A lone tryptophan marks the binding site on the target, a bacterial HicB-like antitoxin domain protein. It lies in a helix that forms the site together with neighbouring strands and loops.

Target sequence: MIDLPYSLVIEATEDPTFFGFYSPELEGFTGVGHSVEDCLYQARWGMREHVELLRGRSLPVPPESPDPVVTLRNESRPSVA

Starting nanobody sequence: QVQLVESGGGMVQPGGSLRLSCAASGFTIDDYSMSWVRRAPGKGPEWVSTILPKGGFTYYADSVKGRFTISRDNAKNTLYLQMNSLKPEDTALYYCARSDSNVAYPLLADHWGQGTQVTVSS

Structure prediction before any mutation:
Amino acid sequence: MIDLPYSLVIEATEDPTFFGFYSPELEGFTGVGHSVEDCLYQARWGMREHVELLRGRSLPVPPESPDPVVTLRNESRPSVA
Amino acid sequence: QVQLVESGGGMVQPGGSLRLSCAASGFTIDDYSMSWVRRAPGKGPEWVSTILPKGGFTYYADSVKGRFTISRDNAKNTLYLQMNSLKPEDTALYYCARSDSNVAYPLLADHWGQGTQVTVSS
Repeated sequence: MIDLPYSLVIEATEDPTFFGFYSPELEGFTGVGHSVEDCLYQARWGMREHVELLRGRSLPVPPESPDPVVTLRNESRPSVA
Repeated sequence: QVQLVESGGGMVQPGGSLRLSCAASGFTIDDYSMSWVRRAPGKGPEWVSTILPKGGFTYYADSVKGRFTISRDNAKNTLYLQMNSLKPEDTALYYCARSDSNVAYPLLADHWGQGTQVTVSS
């Protein structure tokens, strides 16, 4: 069971131990992890801390996703110039 | 003694462009999540963009996607924000920020600069 209040996008790289992640519903929530499982673990705690931060500052908290989705995809690489 | 110094702000007409710089000292910017955050008059802080360590992952607030580009120059240890197609609602004090953890909390960043003012007005 995915226990996240918001959807998460995890992006893989050519380095098998380096992943980025963000939430499309929780703006500014981003992070890095060394595996998909690590990203999920970091996001589970990190999203709750982010929401607590917003509440502590009286900033708007986005409504929780009714059906949060975790997406794993390859990173969007910067163009090679 | 981490220091972040923003520059490059100014007044510009709608549709114009500016490039903000954030000179970092006391650390290597490629090792940390670096963010731009802005504060408009009478409003709370608003996250703009983040660049993650090493791999060059970049993320943007919906309000700036397609118009703003975050980047860094590791040789100069400097973070940039290229701002194109500027709108009056982009008027704000722009800060660069460093996050010390794997999860970036830009609104609670551990280190901040003093900010550089951007004013978009006709």

All structures and effects on binding were computed, not measured. Residues were numbered sequentially along each chain, not by an antibody scheme.

In the starting binder's CDR2 loop, Phe57 lay against target Glu11, Thr13, Phe18, Phe19, Gly20 and Glu75, while Tyr59 hydrogen-bonded to target Glu11. CDR3 paired with the backbone of target Thr30 and Val32 and reached the helix at Glu49, Leu53 and Arg57.

## Variant 1: positions 53, 55, 103 and 104

In the variant combining proline 53 to alanine, glycine 55 to serine, valine 103 to proline and alanine 104 to serine, the binder's predicted hold was essentially unchanged. Ser55 met target Phe18, Pro103 added target Gln42 and Gly46, and Ser104 kept the backbone bond to target Thr30. The extra contacts brought no net benefit, and the starting design was retained.

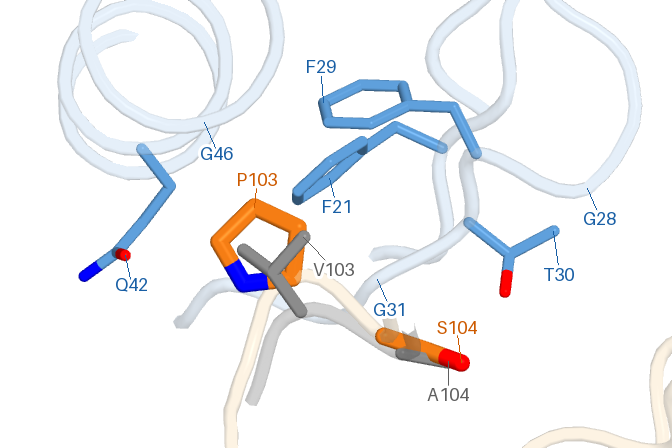
Valine 103 to proline and alanine 104 to serine near target Phe21, Thr30 and Gln42, with old side chains gray, new ones orange and target residues blue. Throughout, dashed lines are the polar contacts of just the one model drawn; some don't hold up in repeat predictions, and the text doesn't count them.

## Variant 2: position 58

With threonine 58 to lysine, the binder was expected to bind much as before. This CDR2 position had no steady contact, and lysine only grazed target Ser79. It was not kept.

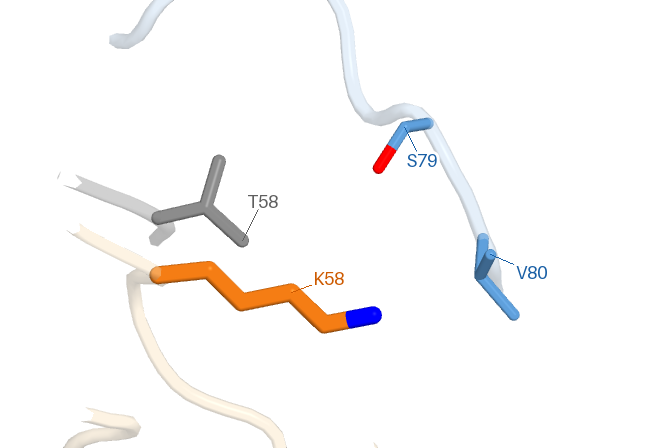
Threonine 58 to lysine near target Ser79 and Val80.

## Variant 3: positions 102 and 108

With asparagine 102 to glutamine and leucine 108 to aspartate applied in CDR3, predicted binding was enhanced. The longer Gln102 kept its backbone pairing with target Val32 and added hydrogen bonds to that backbone and to target Asp38 and Gln42. Asp108 still touched target Leu53 but replaced packing against Arg57 with a salt bridge. Either mutation could have been responsible, and both were carried forward.

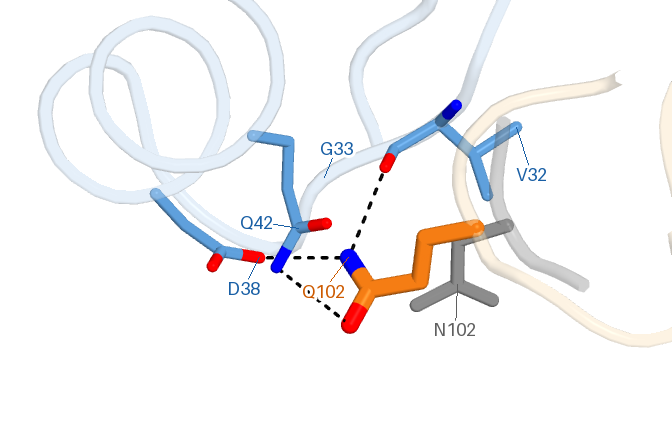
Asparagine 102 to glutamine near target Val32, Asp38 and Gln42.

## Variant 4: position 59

Once tyrosine 59 was changed to asparagine, the modelled grip was looser than that of the best design so far. Asn59 hydrogen-bonded to target Thr30 but lost the bond to Glu11, suggesting that a short amide could not replace tyrosine's reach and ring.

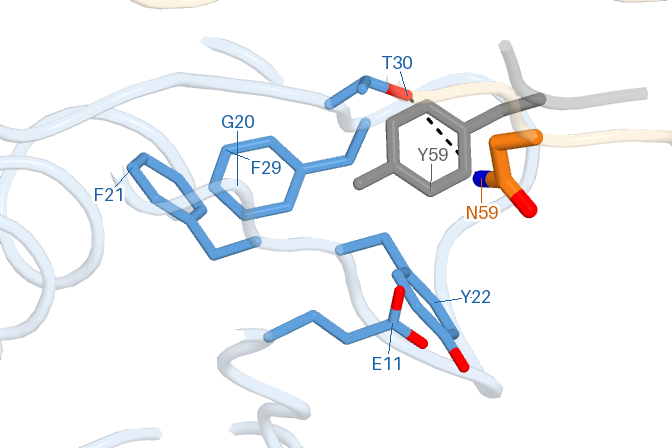
Tyrosine 59 to asparagine near target Glu11, Tyr22 and Thr30.

## Variant 5: position 107

In the leucine 107 to aspartate variant, the predicted hold was weaker. Asp107 formed a salt bridge with target Arg57 while binder Asp108 lost its own, so the adjacent acids may have competed. Binder Gln102 also lost hydrogen bonds to target Val32 and Asp38.

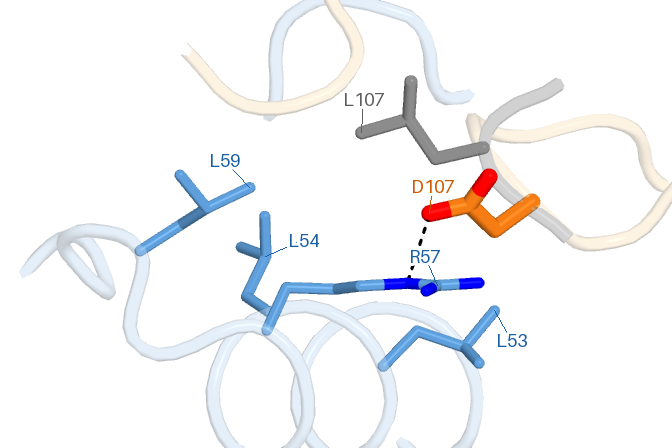
Leucine 107 to aspartate near target Leu53 and Arg57.

## Variant 6: position 107

With leucine 107 to glutamate, the binder was predicted to bind less avidly. Glu107 hydrogen-bonded to target His50 and touched Leu53 and Leu54, but binder Asp108 and Gln102 lost the same bonds as with aspartate. Either acid apparently unsettled nearby CDR3 contacts.

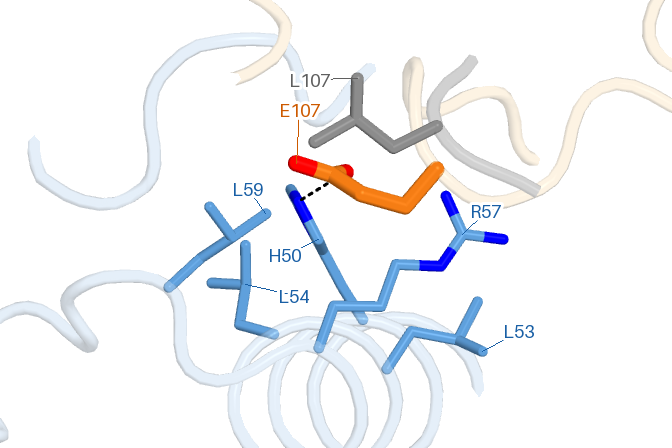
Leucine 107 to glutamate near target His50, Leu54 and Arg57.

## Variant 7: position 103

With valine 103 to glutamine applied, computed binding was reduced. Valine had nestled against target Phe21, Phe29, Gln42 and Gly46, whereas glutamine engaged only Gln42, and neighbouring binder Gln102 lost hydrogen bonds. A polar amide probably suited this aromatic pocket poorly.

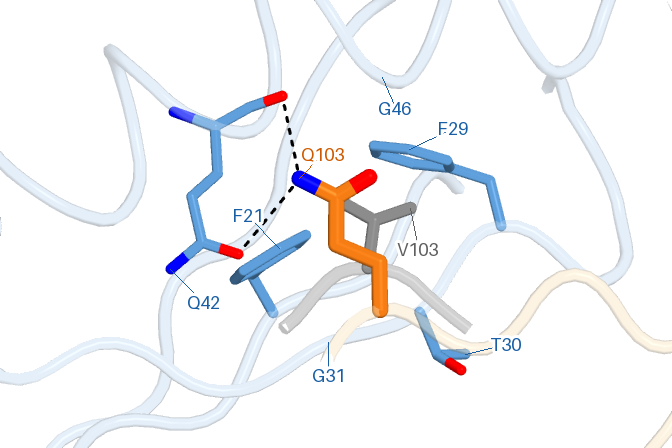
Valine 103 to glutamine near target Phe21, Phe29 and Gln42.

## Variant 8: position 53

Once proline 53 was changed to glutamine, the binder was expected to grip more tightly than the best design so far. Proline had only brushed target Phe18 and Val32, whereas Gln53 rested against Val32. Binder Leu52 also reached target Thr30, and binder Tyr105 regained a hydrogen bond to target Glu49. Removing the rigid proline may have let CDR2 settle closer. The mutation was carried forward.

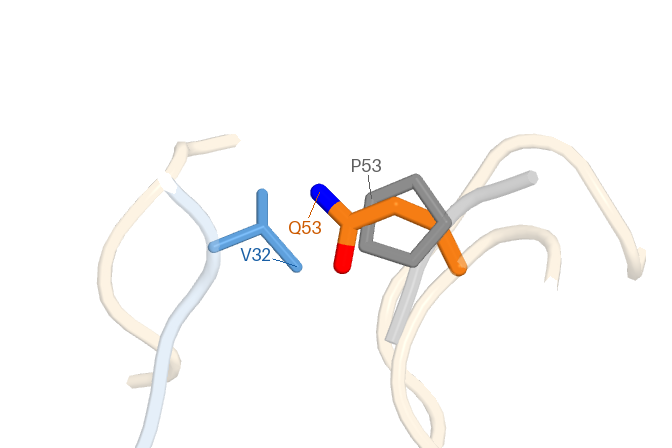
Proline 53 to glutamine near target Val32.

## Variant 9: positions 56, 58, 103 and 104

In the variant combining glycine 56 to asparagine, threonine 58 to lysine, valine 103 to proline and alanine 104 to valine, the predicted hold was stronger. Pro103 extended the pocket contacts to target Trp45, and Val104 added packing against target Thr30, while Asn56 and Lys58 made no steady contact. Better nonpolar packing plausibly outweighed binder Gln102's loss of backbone pairing with target Val32 and of its bond to Asp38. No single mutation could be credited, and all four were carried forward.

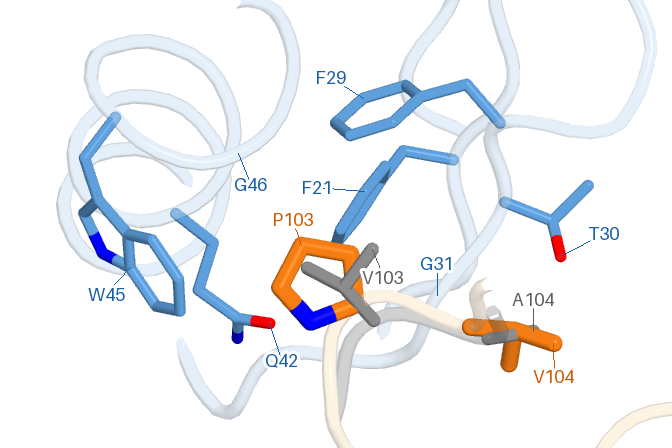
Valine 103 to proline and alanine 104 to valine near target Phe21, Thr30 and Trp45.

## Variant 10: positions 57, 103, 107 and 108

With phenylalanine 57 to isoleucine, proline 103 to leucine, leucine 107 to glutamine and aspartate 108 to asparagine, the binder was predicted to bind far less avidly. It could not be placed reliably, so no new contacts explained the result. Removing the Phe57 ring and the charge facing target Arg57 may have contributed.

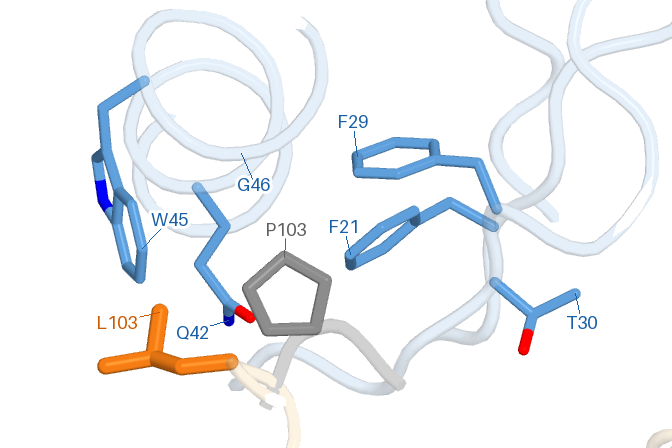
Proline 103 to leucine, overlaid on the earlier design's pose, near target Phe21, Phe29 and Trp45.

## Variant 11: position 107

With leucine 107 to valine applied, predicted binding was maintained. Val107 preserved the backbone hydrogen bond to target Arg57 and touched Leu59, suggesting that a smaller nonpolar side chain sufficed. Leucine was retained.

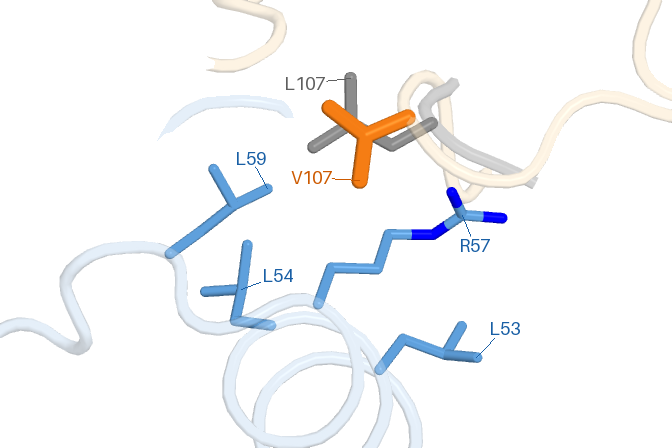
Leucine 107 to valine near target Arg57 and Leu59.

## Variant 12: position 104

Once valine 104 was changed to serine, the modelled grip roughly matched that of the best design so far. Serine lost the packing against target Thr30 but kept the backbone pairing, probably the more important contact. Valine stayed.

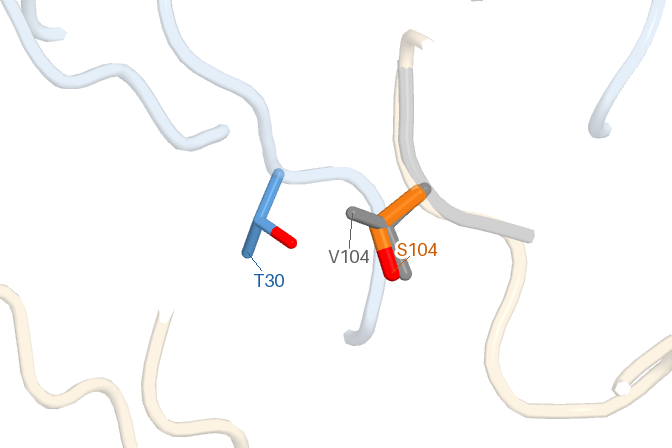
Valine 104 to serine near target Thr30.

## Variant 13: positions 50, 55, 57 and 108

In the variant combining threonine 50 to serine, glycine 55 to isoleucine, phenylalanine 57 to asparagine and aspartate 108 to isoleucine, the predicted hold was far weaker. Asn57 traded broad aromatic packing for a hydrogen bond to target Glu11, and Ile108 could not form a salt bridge with target Arg57. Ser50 changed little, and the new Ile55 contacts with target Phe18 and Val32 apparently did not compensate.

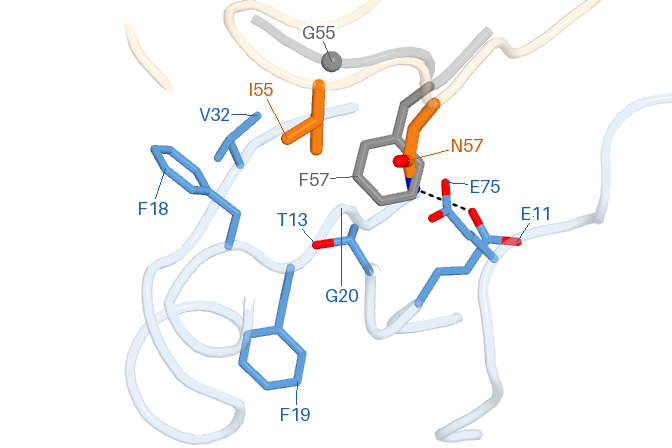
Phenylalanine 57 to asparagine and glycine 55 to isoleucine near target Glu11, Phe18 and Val32.

## Variant 14: positions 57, 59, 104 and 107

With phenylalanine 57 to tyrosine, tyrosine 59 to histidine, valine 104 to alanine and leucine 107 to aspartate, the binder was expected to bind far less avidly. Tyr57 bonded to target Glu11 but left Thr13, Phe18, Phe19 and Glu75. His59 lost target Glu11 and Phe21, and Ala104 lost its packing against target Thr30. Asp107 had already been unfavourable alone, so the cost was probably shared.

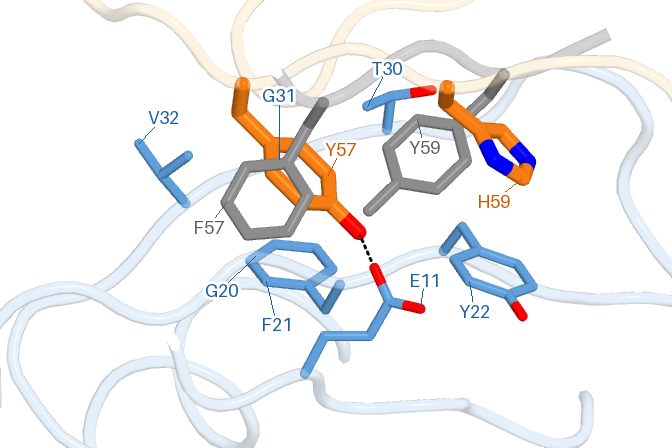
Phenylalanine 57 to tyrosine and tyrosine 59 to histidine near target Glu11, Tyr22 and Thr30.

## Variant 15: positions 57 and 59

With phenylalanine 57 to tyrosine and tyrosine 59 to phenylalanine applied, computed binding was reduced. Tyr57 lost contact with target Glu11, Phe19 and Glu75. Phe59 kept its packing but lacked the hydroxyl that had bonded to target Glu11. Hydroxyl placement thus seemed to matter, although the two effects were not separated.

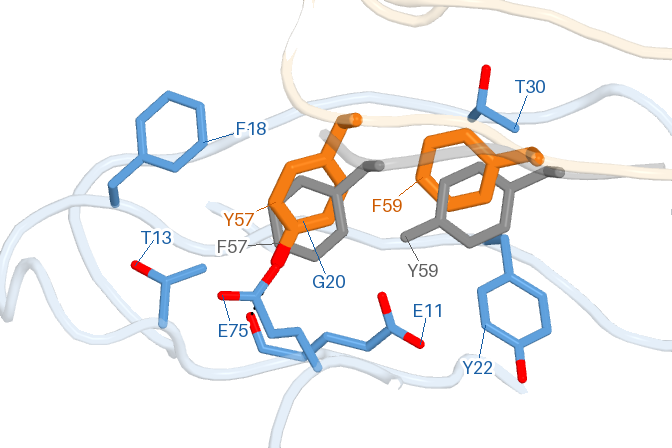
Phenylalanine 57 to tyrosine and tyrosine 59 to phenylalanine near target Glu11, Phe18 and Tyr22.

## Variant 16: positions 53, 59, 103 and 108

Once glutamine 53 to tyrosine, tyrosine 59 to histidine, proline 103 to phenylalanine and aspartate 108 to valine were introduced, the modelled grip was far looser than that of the best design so far. Tyr53 touched target Val32, but His59 lost the bond to target Glu11, Phe103 missed target Trp45, and Val108 gave up the salt bridge to target Arg57. These losses may have added up.

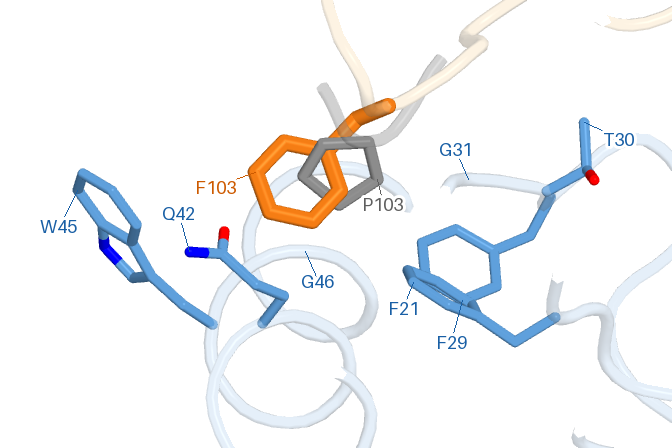
Proline 103 to phenylalanine near target Phe21, Phe29 and Trp45.

## Variant 17: positions 57 and 106

In the variant combining phenylalanine 57 to glycine and proline 106 to glutamine, the predicted hold was far weaker. No trustworthy complex emerged, leaving the cause uncertain. The mutations removed both the ring lying against target Phe18 and the proline resting on target Gly28.

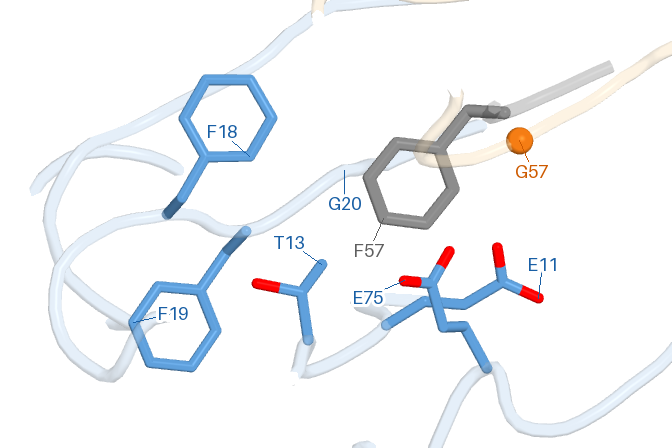
Phenylalanine 57 to glycine near target Glu11, Phe18 and Glu75.

## The best design and the target's preferences

Variant 9 was the best overall, with a confidently modelled interface and far better predicted binding than the start. Its new residues were Gln53, Asn56, Lys58, Gln102, Pro103, Val104 and Asp108.

Final sequence: QVQLVESGGGMVQPGGSLRLSCAASGFTIDDYSMSWVRRAPGKGPEWVSTILQKGNFKYYADSVKGRFTISRDNAKNTLYLQMNSLKPEDTALYYCARSDSQPVYPLDADHWGQGTQVTVSS

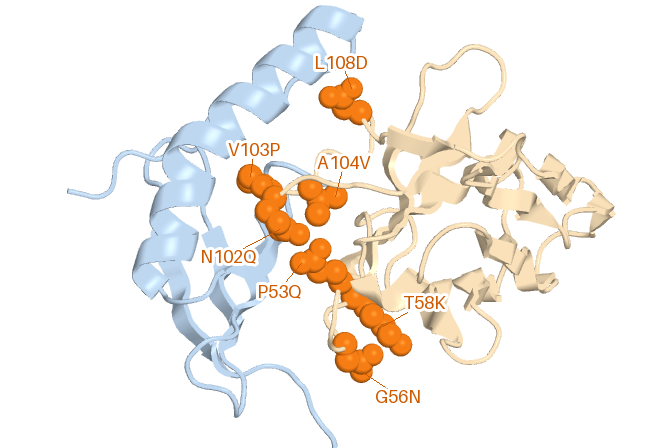
The final complex, with the target pale blue, the binder pale orange and side chains differing from the start as orange spheres.

In CDR2, the predictions favoured phenylalanine at binder position 57, spread over the surface around target Phe18, and tyrosine at 59, bonded to target Glu11. Glutamine was preferred to proline at 53. In CDR3, they favoured a compact nonpolar residue at 103 against target Phe21, Phe29 and Trp45, with backbone pairing from 104 to target Thr30. Glutamine at 102 and aspartate at 108, facing target Val32 and Arg57 respectively, were favoured as a pair.

The predictions argued against acids at binder position 107, glutamine at 103 and asparagine at 59. Every variant that replaced binder Phe57 or Asp108 was also predicted to bind more weakly, although always alongside other mutations.